Researcher: The target is the bacterial serine/threonine phosphatase Stp.

Target sequence: MHLSQALTHRGTVREINEDAMLELPHIGIWVVADGMGGHAAGDVASQLVIDNIQQAVDGLSPELISVDILKLALQNSNTQLQQMSQTDFEGKVAGSTVVVLWLFQGDYHLLWVGDSRIYLLRQQKMTMITKDHSQVNDMVDEGLLAAEDAESHPLANVITRAVGVDSQLDIDYRTGKVVEGDTFLLCSDGLNKELSDTEIEATINSGNIIDSGLALLHASLVRNARDNVTCILVKNTQVTSGLSSKDISESNDDFDKTIPVFI

Starting nanobody, numbered sequentially: QVQLQESGGGLVQAGGSLRLSCAASGSTSNILSMGWYRQAPGKQRELVAAIDSVGSTRYANSVKGRFTISRDNAANTVYLQMNSLKPEDTAVYYCNVLRRNPRGEVDDYWGQGTQVTVSS

Folding the sequences together gives this model.
């Protein structure tokens, strides 16, 4: 079973929290969704994405879960939100970003749409393992903007994909191997608007994932977080292929004492 | 919903000590973290120390080894023992609580602040 800490906060400015999250550590699935749209339509959008993923995997044994099932849940969410735009939102768009982390049998699987992010921290080094669907990233890929100029660009916050926006939903996918002790961070952009990657990396390296999650949220709030702030920290405690179950049991003290007490 | 009562600030000479306390009352179930932040004139509010419900602590580098945070879970009270105080520790100190609400979201609560002044 994986160790995780999931926190969401409205922020200091917004009247409602349009972020949603899902924490399914027993099957190795975590989700962050960042909703957008006026008059609480974003709250509906992000929650619909979460609910569809949860329903798609509910009652399945882990071996029956697949990337295709997760993709279908996102495609269904896209269709449902477009229908709701016509019936519930007066033709206005309601949409959501999404990042999905699925850990299974020593592999990570990522699915994403939008500018919510997944970072991997391995051997104390943090790397973003998603790529934002943003106008500036498209400009860089097309040779119209230097990569080092993207973060400061006036259009840096403009996304190019979201669930519920277009009839065709392009879902990006990445997979790789998990190493024991890997830590994943899933976040909405409310976190990385307030904290640099260097600050996030240093915060996670300074403590366990429970303490680090609280510290990331604290830091965002004292900087007058203008947006909703959501983060999930996930620590891989499962052995990769070729490692023994003895290696997992020798790290019990870090995990058994810190998580179940709070629930 | 959560009310915070701070005490213990004041004026002290450099090298001296103070102990701050903050008692939480009201809806105190599911407190995730209690802690202390400070704000000096013209500066941003910064973390000083935080402690979670199982006693795990975090400190700002500038206070590590000099300040100690502790918590009385039965009284929902957090303490900050500040030793070897320096003029640069002069600030308003704010108690903070993070609590998970019934919807599963986090709420933050702040005290009114207590002044700590360290004279050289």
């Amino acid at each position: 079973m994986h160790l995780s800490q999931a926190l969401t906060h409205r922020g200091t400015v917004r009247e409602i929290n349009e972020d949603a999250m899902l924490e399914l550590p027993h099957i190795g699935i975590w989700v962050v969704a960042d909703g957008m749209g006026g008059h609480a339509a974003g709250d509906v959008a992000s929650q619909l994405v979460i609910d569809n993923i949860q329903q798609a995997v509910d009652g399945l044994s882990p071996e029956l879960i697949s990337v295709d099932i997760l993709k279908l849940a996102l495609q269904n969410s896209n269709t449902q939100l477009q229908q709701m735009s016509q019936t519930d939102f007066e033709g206005k768009v309601a949409g959501s970003t999404v990042v999905v982390l699925w850990l299974f049998q020593g592999d990570y699987h990522l699915l994403w749409v939008g500018d919510s992010r997944i970072y991997l921290l391995r051997q104390q080094k943090m790397t973003m393992i998603t790529k934002d669907h943003s106008q500036v990233n498209d400009m860089v890929d097309e040779g119209l903007l230097a990569a080092e100029d993207a973060e400061s660009h006036p259009l840096a916050n403009v996304i190019t994909r979201a669930v519920g926006v277009d009839s065709q939903l392009d879902i990006d996918y990445r997979t790789g191997k998990v190493v024991e002790g890997d830590t994943f961070l899933l976040c909405s952009d409310g976190l990385n608007k307030e904290l640099s990657d260097t600050e996030i990396e240093a915060t996670i390296n300074s403590g366990n994932i429970i303490d680090s999650g609280l510290a990331l949220l604290h830091a965002s709030l004292v900087r007058n977080a203008r947006d909703n702030v959501t983060c999930i920290l996930v620590k891989n405690t499962q052995v990769t292929s070729g490692l023994s179950s003895k290696d997992i049991s020798e790290s019990n003290d870090d995990f058994d004492k810190t998580i179940p007490v709070f629930i | 919903q959560v009310q915070l009562q701070e005490s213990g600030g004041g004026l002290v000479q450099a090298g001296g000590s103070l102990r701050l306390s903050c008692a939480a009352s009201g809806s105190t179930s599911n407190i995730l973290s209690m802690g202390w932040y400070r704000q000096a004139p013209g500066k941003q509010r910064e973390l000083v120390a935080a402690i979670d419900s199982v006693g795990s602590t975090r400190y700002a580098n500038s206070v590590k080894g000099r300040f100690t945070i502790s918590r009385d879970n039965a009284a929902n009270t957090v303490y900050l023992q500040m030793n070897s105080l320096k003029p640069e520790d002069t600030a308003v100190y704010y108690c903070n609580v993070l609590r998970r609400n019934p919807r599963g979201e986090v709420d933050d609560y702040w005290g009114q602040g207590t002044q700590v002044t360290v004279s050289s």

Modeller: All structures and binding effects here are computed, so experiments might show something different.

Researcher: Binder Asn96, in CDR3, hydrogen-bonds to target His218. What's the predicted effect of N96S on binding?

Modeller: Positive. Serine keeps that bond, while binder Leu98 gains contact with target Leu214 and binder Trp110 with His218. The shorter side chain may let its neighbours settle against this helix, though contacts elsewhere slip. This mutant becomes the incumbent.

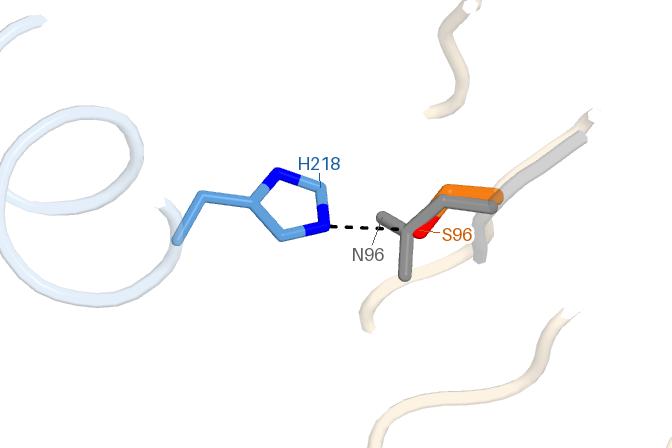
N96S beside target His218, with the old side chain gray, the new one orange and target residues blue. Dashes in these pictures mark polar contacts in a single prediction; a bond that most other predictions lack is treated as absent in the text.

Researcher: In CDR2, Arg58 forms a salt bridge with target Asp211, hydrogen-bonds to Ser212 and the Thr203 backbone, and lies against Ser206 and Ala215. Weaker or stronger in the model: the binder with R58L?

Modeller: Much weaker. Leucine reaches only target Ser206, and binder Asp52 ends up near Asp211. Trading a salt bridge for two neighbouring negative charges probably explains the drop.

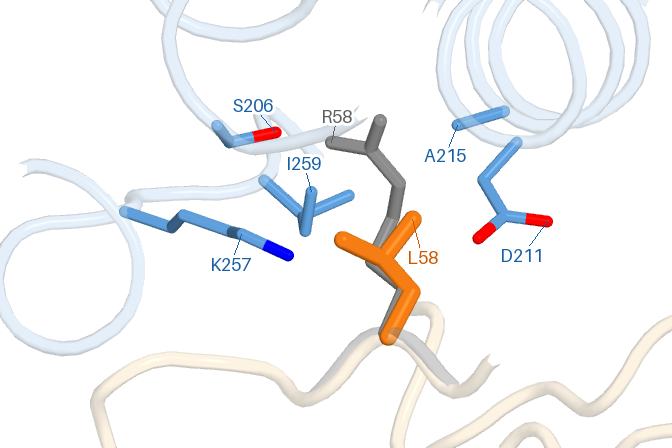
R58L with target Ser206, Asp211, Ala215, Lys257 and Ile259, the old binder overlaid on the new pose.

Researcher: Can I order R58T, replacing that same arginine, without worrying about losing binding?

Modeller: No, predicted binding drops. Threonine only grazes target Asp211, which binder Asp52 again approaches. It seems too short to replace arginine's polar network, so Arg58 stays.

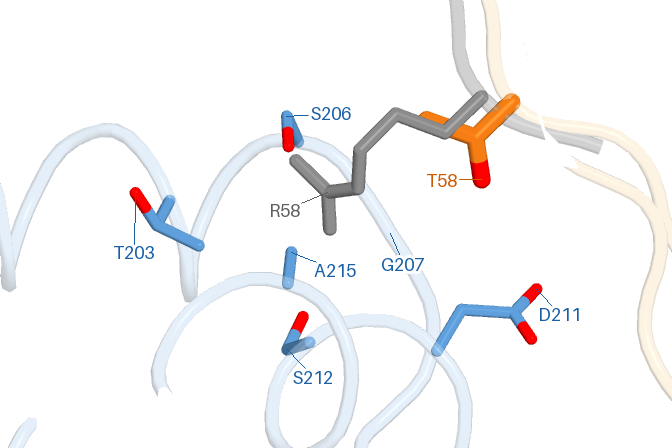
R58T near target Ser206, Asp211, Ser212 and Ala215.

Researcher: In CDR3, Arg100 hydrogen-bonds to the backbone of target Ala6, Glu105 rests on Thr8, and Asp107 brushes His9. Would the R100S, E105K, D107N mutant be expected to bind weaker than the incumbent, or stronger?

Modeller: Far weaker, most likely. No reliable pose emerges, so there are no new contacts to read. The swaps may unsettle the loop's fit against this target strand, but none can be singled out.

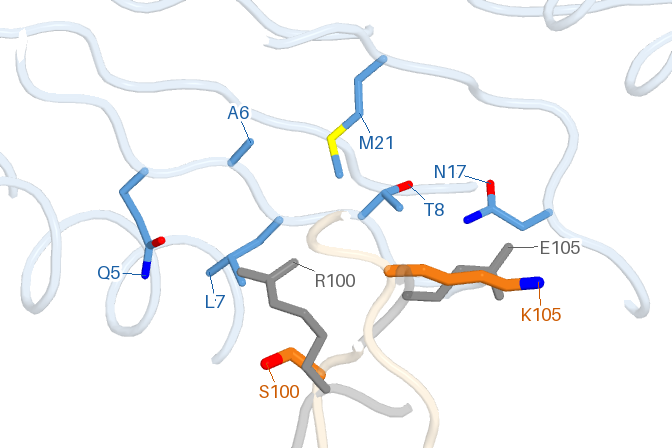
E105K and R100S near target Gln5, Ala6, Leu7 and Thr8.

Researcher: In CDR2, Ser56 hydrogen-bonds to target Asn208, Arg58 bridges to Asp211, and Tyr59 has no stable partner. Are S56G, R58L and Y59G together predicted to strengthen or weaken binding?

Modeller: To strengthen it, and all three carry forward. The binder shifts, and Leu58 nestles among target Asp211, Leu214, Ala215, His218 and Ile259. Gly59 forms backbone hydrogen bonds with Ile259 and Val261, near the target's C-terminus, while Gly56 hardly touches Asp211. Binder Ser33 takes over from Ser96 in bonding to His218, and framework Glu46 reaches target Ile263. Since R58L alone scores poorly, leucine apparently needs this rearrangement to find a greasy site.

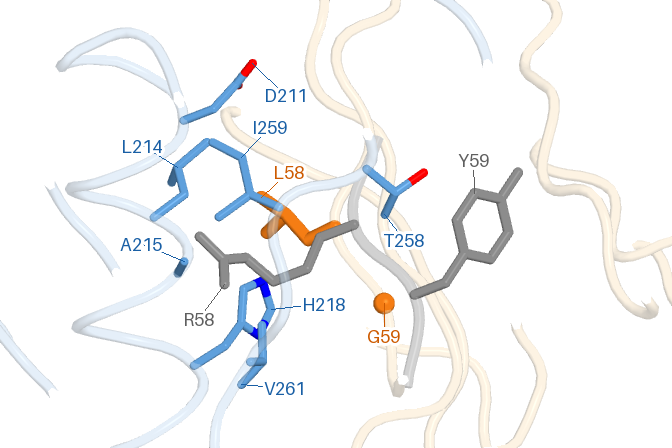
R58L and Y59G with target Leu214, Ala215, His218, Ile259 and Val261, the old binder overlaid on the new pose.

Researcher: Ser33, in CDR1, now bonds to target His218, and Glu105 still rests on Thr8. What's the modelled effect of S33I with E105L?

Modeller: Negative, heavily so, with no dependable pose. Isoleucine cannot supply serine's side-chain hydrogen bond, which may matter, but E105L could also be responsible.

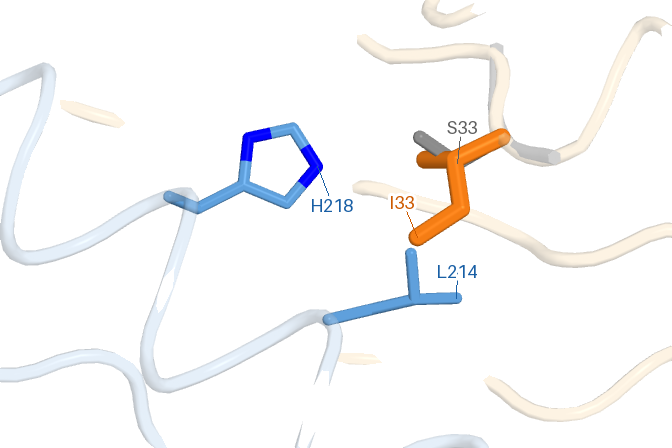
S33I near target Leu214 and His218, the mutant overlaid on the incumbent's pose.

Researcher: Binder Thr57 bonds to target Thr258 and pairs backbones with Ile259. Gly59 continues that pairing, and Gly104 skims Thr8 and Met21. Weaker or stronger, as predicted: T57R, G59R and G104M together?

Modeller: Much weaker. The pose moves and both arginine positions lose their pairing, leaving Arg57 just brushing target Asp211. Met104 adds no real contact. Long side chains in CDR2 plausibly obstruct the close approach that backbone bonds require.

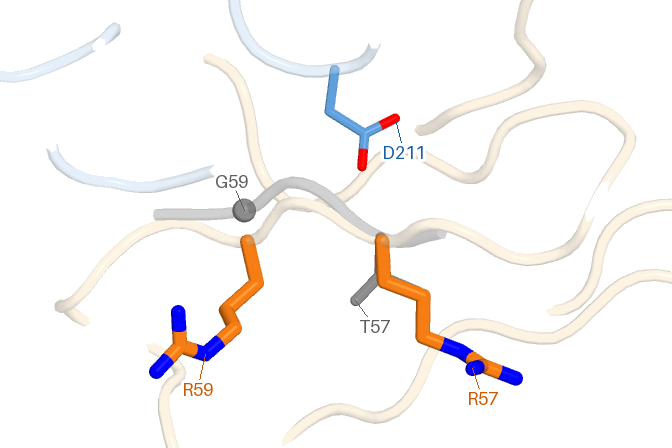
G59R and T57R with target Asp211, the old binder overlaid on the new pose.

Researcher: Binder Asp52 sits near the like-charged target Asp211, Gly56 grazes that residue, and Gly59 pairs with Ile259 and Val261. Can I order D52S, G56S and G59Y together without risking binding?

Modeller: No, predicted binding falls sharply. The repulsion goes and Ser56 bonds to target Asp211, but Tyr59 finds no steady partner. Framework Glu46 and Leu47 also release target Ile263 and Val261. Losing that terminal segment seems to outweigh the gains.

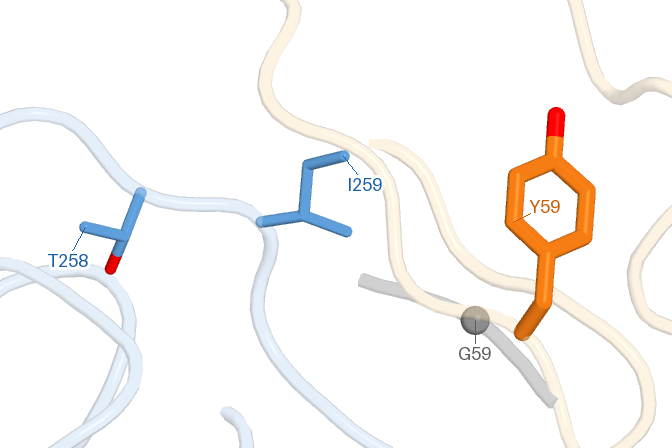
G59Y beside target Thr258 and Ile259.

Researcher: Leu58 sits between the target's helix, around Leu214 and Ala215, and Ile259. Would the L58W mutant be expected to bind weaker than the incumbent, or stronger?

Modeller: Far weaker, most likely. The binder shifts, with tryptophan bonding to the target's Thr203 backbone and lying against Ser206 and Ala215. Contacts with Thr258, Val261 and Ile263 are lost. The ring is probably too large for leucine's niche.

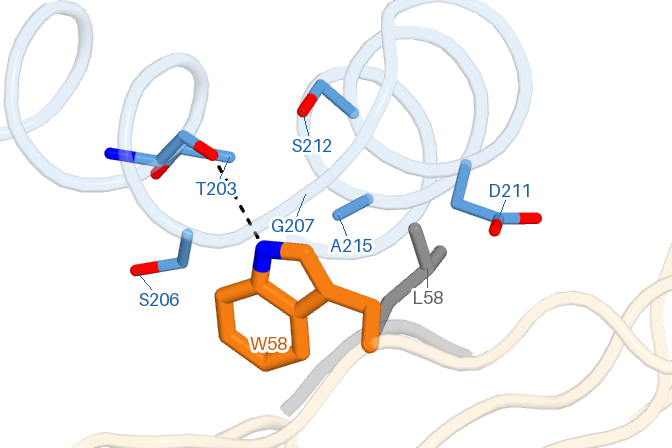
L58W with target Thr203, Ser206 and Ala215, the old binder overlaid on the new pose.

Researcher: Is L58M, in that same niche, predicted to strengthen or weaken binding?

Modeller: To weaken it greatly. Of leucine's target partners, methionine keeps only Asp211 and Ala215, and the binder again loses contacts with Thr258, Val261 and Ile263. Hydrophobicity alone looks insufficient. Leucine's branched shape may be what links the helix and the terminal segment.

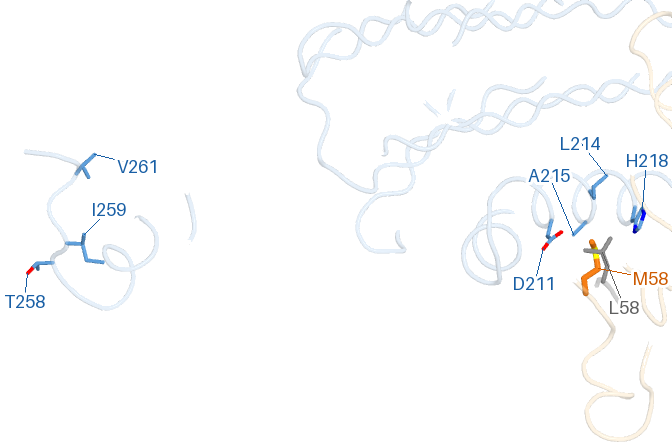
L58M among target Asp211, Leu214, Ala215, His218 and Ile259.

Researcher: Binder Asp52 still faces target Asp211, and Ser96 now has no steady contact. What's the predicted effect of D52T with S96N?

Modeller: Positive, making this the incumbent. Thr52 hydrogen-bonds to target Asp211 and packs against it and Leu214, while binder Val54 reaches Ile210. Asn96 only skims His218. Replacing a repelling charge with a hydrogen-bond donor is the likelier explanation, though neither swap is tested alone here.

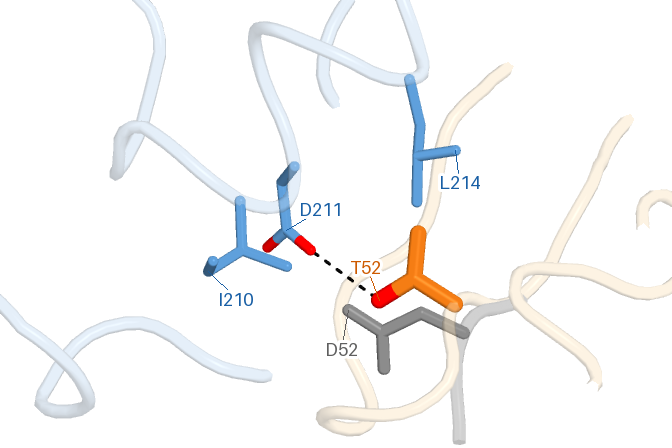
D52T beside target Ile210, Asp211 and Leu214.

Researcher: Gly56 lightly touches target Asp211, and Leu98, in CDR3, lies against Leu217 and His218. Weaker or stronger in the model: the binder with G56N and L98T?

Modeller: Much weaker. Asn56 bonds to target Asp211, but binder Thr52, Val54 and Thr57 all lose packing, and Thr98 scarcely reaches His218. Crowding in CDR2 and lost hydrophobic cover on the helix could each contribute.

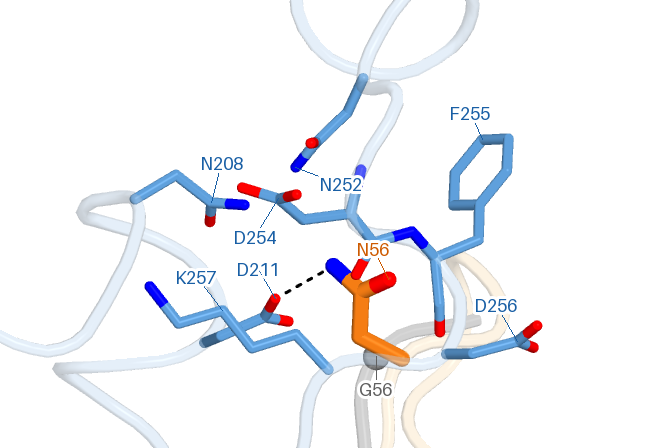
G56N near target Asn208, Asp211, Asp256 and Lys257.

Researcher: Gly56 borders target Asp211, Gly59 pairs with Ile259 and Val261, and Val106 bonds to the Thr8 backbone while touching Leu7, His9 and Leu217. Can I order G56D, G59Y and V106I together without worrying about binding?

Modeller: No, expect a large drop. Ile106 keeps valine's contacts, so suspicion falls on CDR2. Asp56 puts a negative charge beside target Asp211, binder Thr52 loses its bond there, and Tyr59 rests on Thr258 without the backbone pairing.

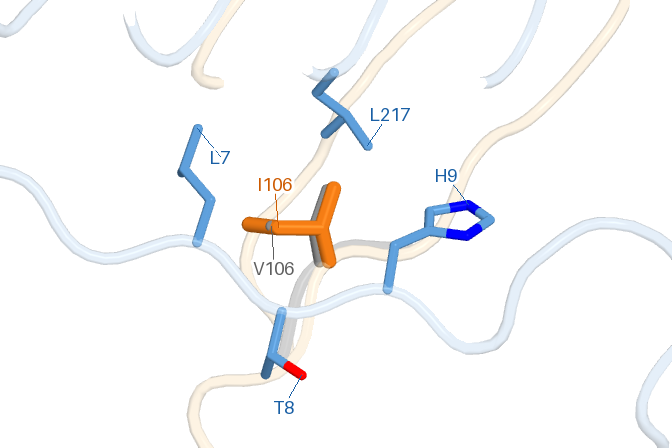
V106I against target Leu7, Thr8, His9 and Leu217.

Researcher: Would G59Y alone, at that backbone-pairing glycine, be expected to bind weaker than the incumbent, or stronger?

Modeller: Weaker, most likely. Tyrosine merely brushes target Thr258 and Ile259, and both it and binder Thr57 lose their backbone bonds. This isolates position 59, where glycine's lack of a side chain, or its flexibility, appears to permit the pairing.

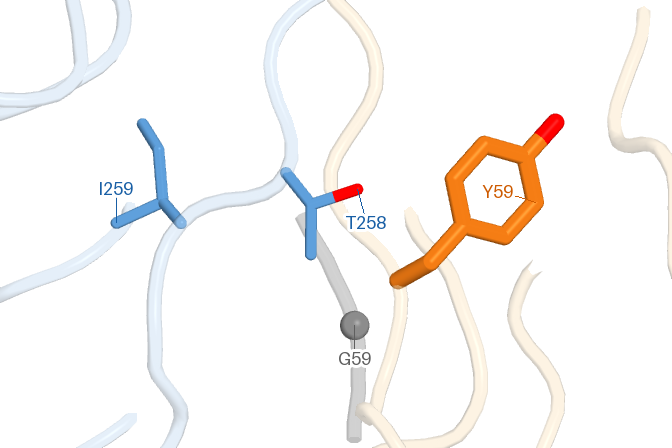
G59Y near target Thr258 and Ile259.

Researcher: Leu58 fills its niche, Leu98 covers target Leu217 and His218, and Arg100 bonds to Gln5 and the Ala6 backbone. Are L58N, L98V and R100Y together predicted to strengthen or weaken binding?

Modeller: To weaken it severely, with no trustworthy pose. Polar asparagine would seem ill suited to leucine's greasy site, but the three effects cannot be separated.

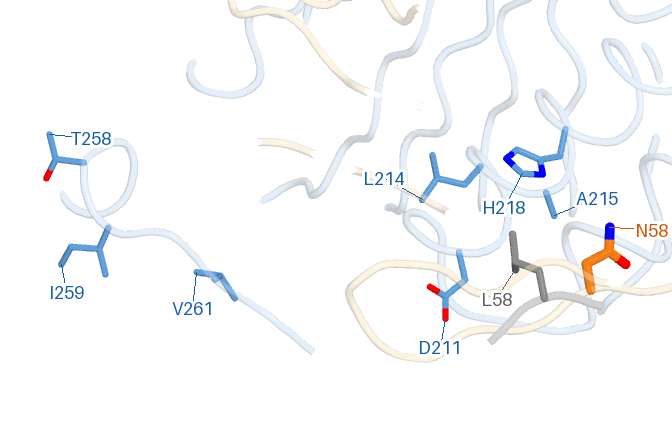
L58N among target Leu214, Ala215, His218 and Ile259.

Researcher: Which design comes out best overall?

Modeller: The one carrying D52T, S56G, R58L and Y59G, with position 96 back to asparagine. It has a confidently modelled interface and is predicted to bind far better than the start.

Its sequence: QVQLQESGGGLVQAGGSLRLSCAASGSTSNILSMGWYRQAPGKQRELVAAITSVGGTLGANSVKGRFTISRDNAANTVYLQMNSLKPEDTAVYYCNVLRRNPRGEVDDYWGQGTQVTVSS

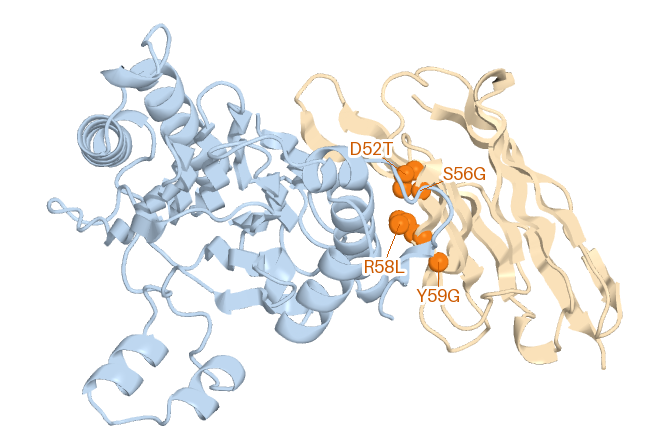
The whole final complex, with the target pale blue, the binder pale orange and side chains that differ from the start as orange spheres.

Researcher: So what does this target want from a binder?

Modeller: The predictions favor holding three regions together. Along the target helix from Ile210 to Val222, they favor hydrophobic cover from binder Leu32, Val54 and Leu98, hydrogen bonds from Ser33 and Tyr37 to His218, and a small neutral donor, Thr52, facing Asp211.

At the target's terminal segment, they favor backbone pairing through binder Thr57 and Gly59, with Leu58 linking Ile259 to the helix. On the target strand from Gln5 to His9, binder Arg100, Val106 and Asp108 supply hydrogen bonds, though none is changed alone.

They disfavor negative charge near target Asp211, bulk at binder position 59, and tryptophan or methionine in place of Leu58. Glycine looks safest at 56, although it is only replaced alongside other swaps. Leu58 itself is favored only in the rearranged CDR2; in the original loop, the model prefers arginine.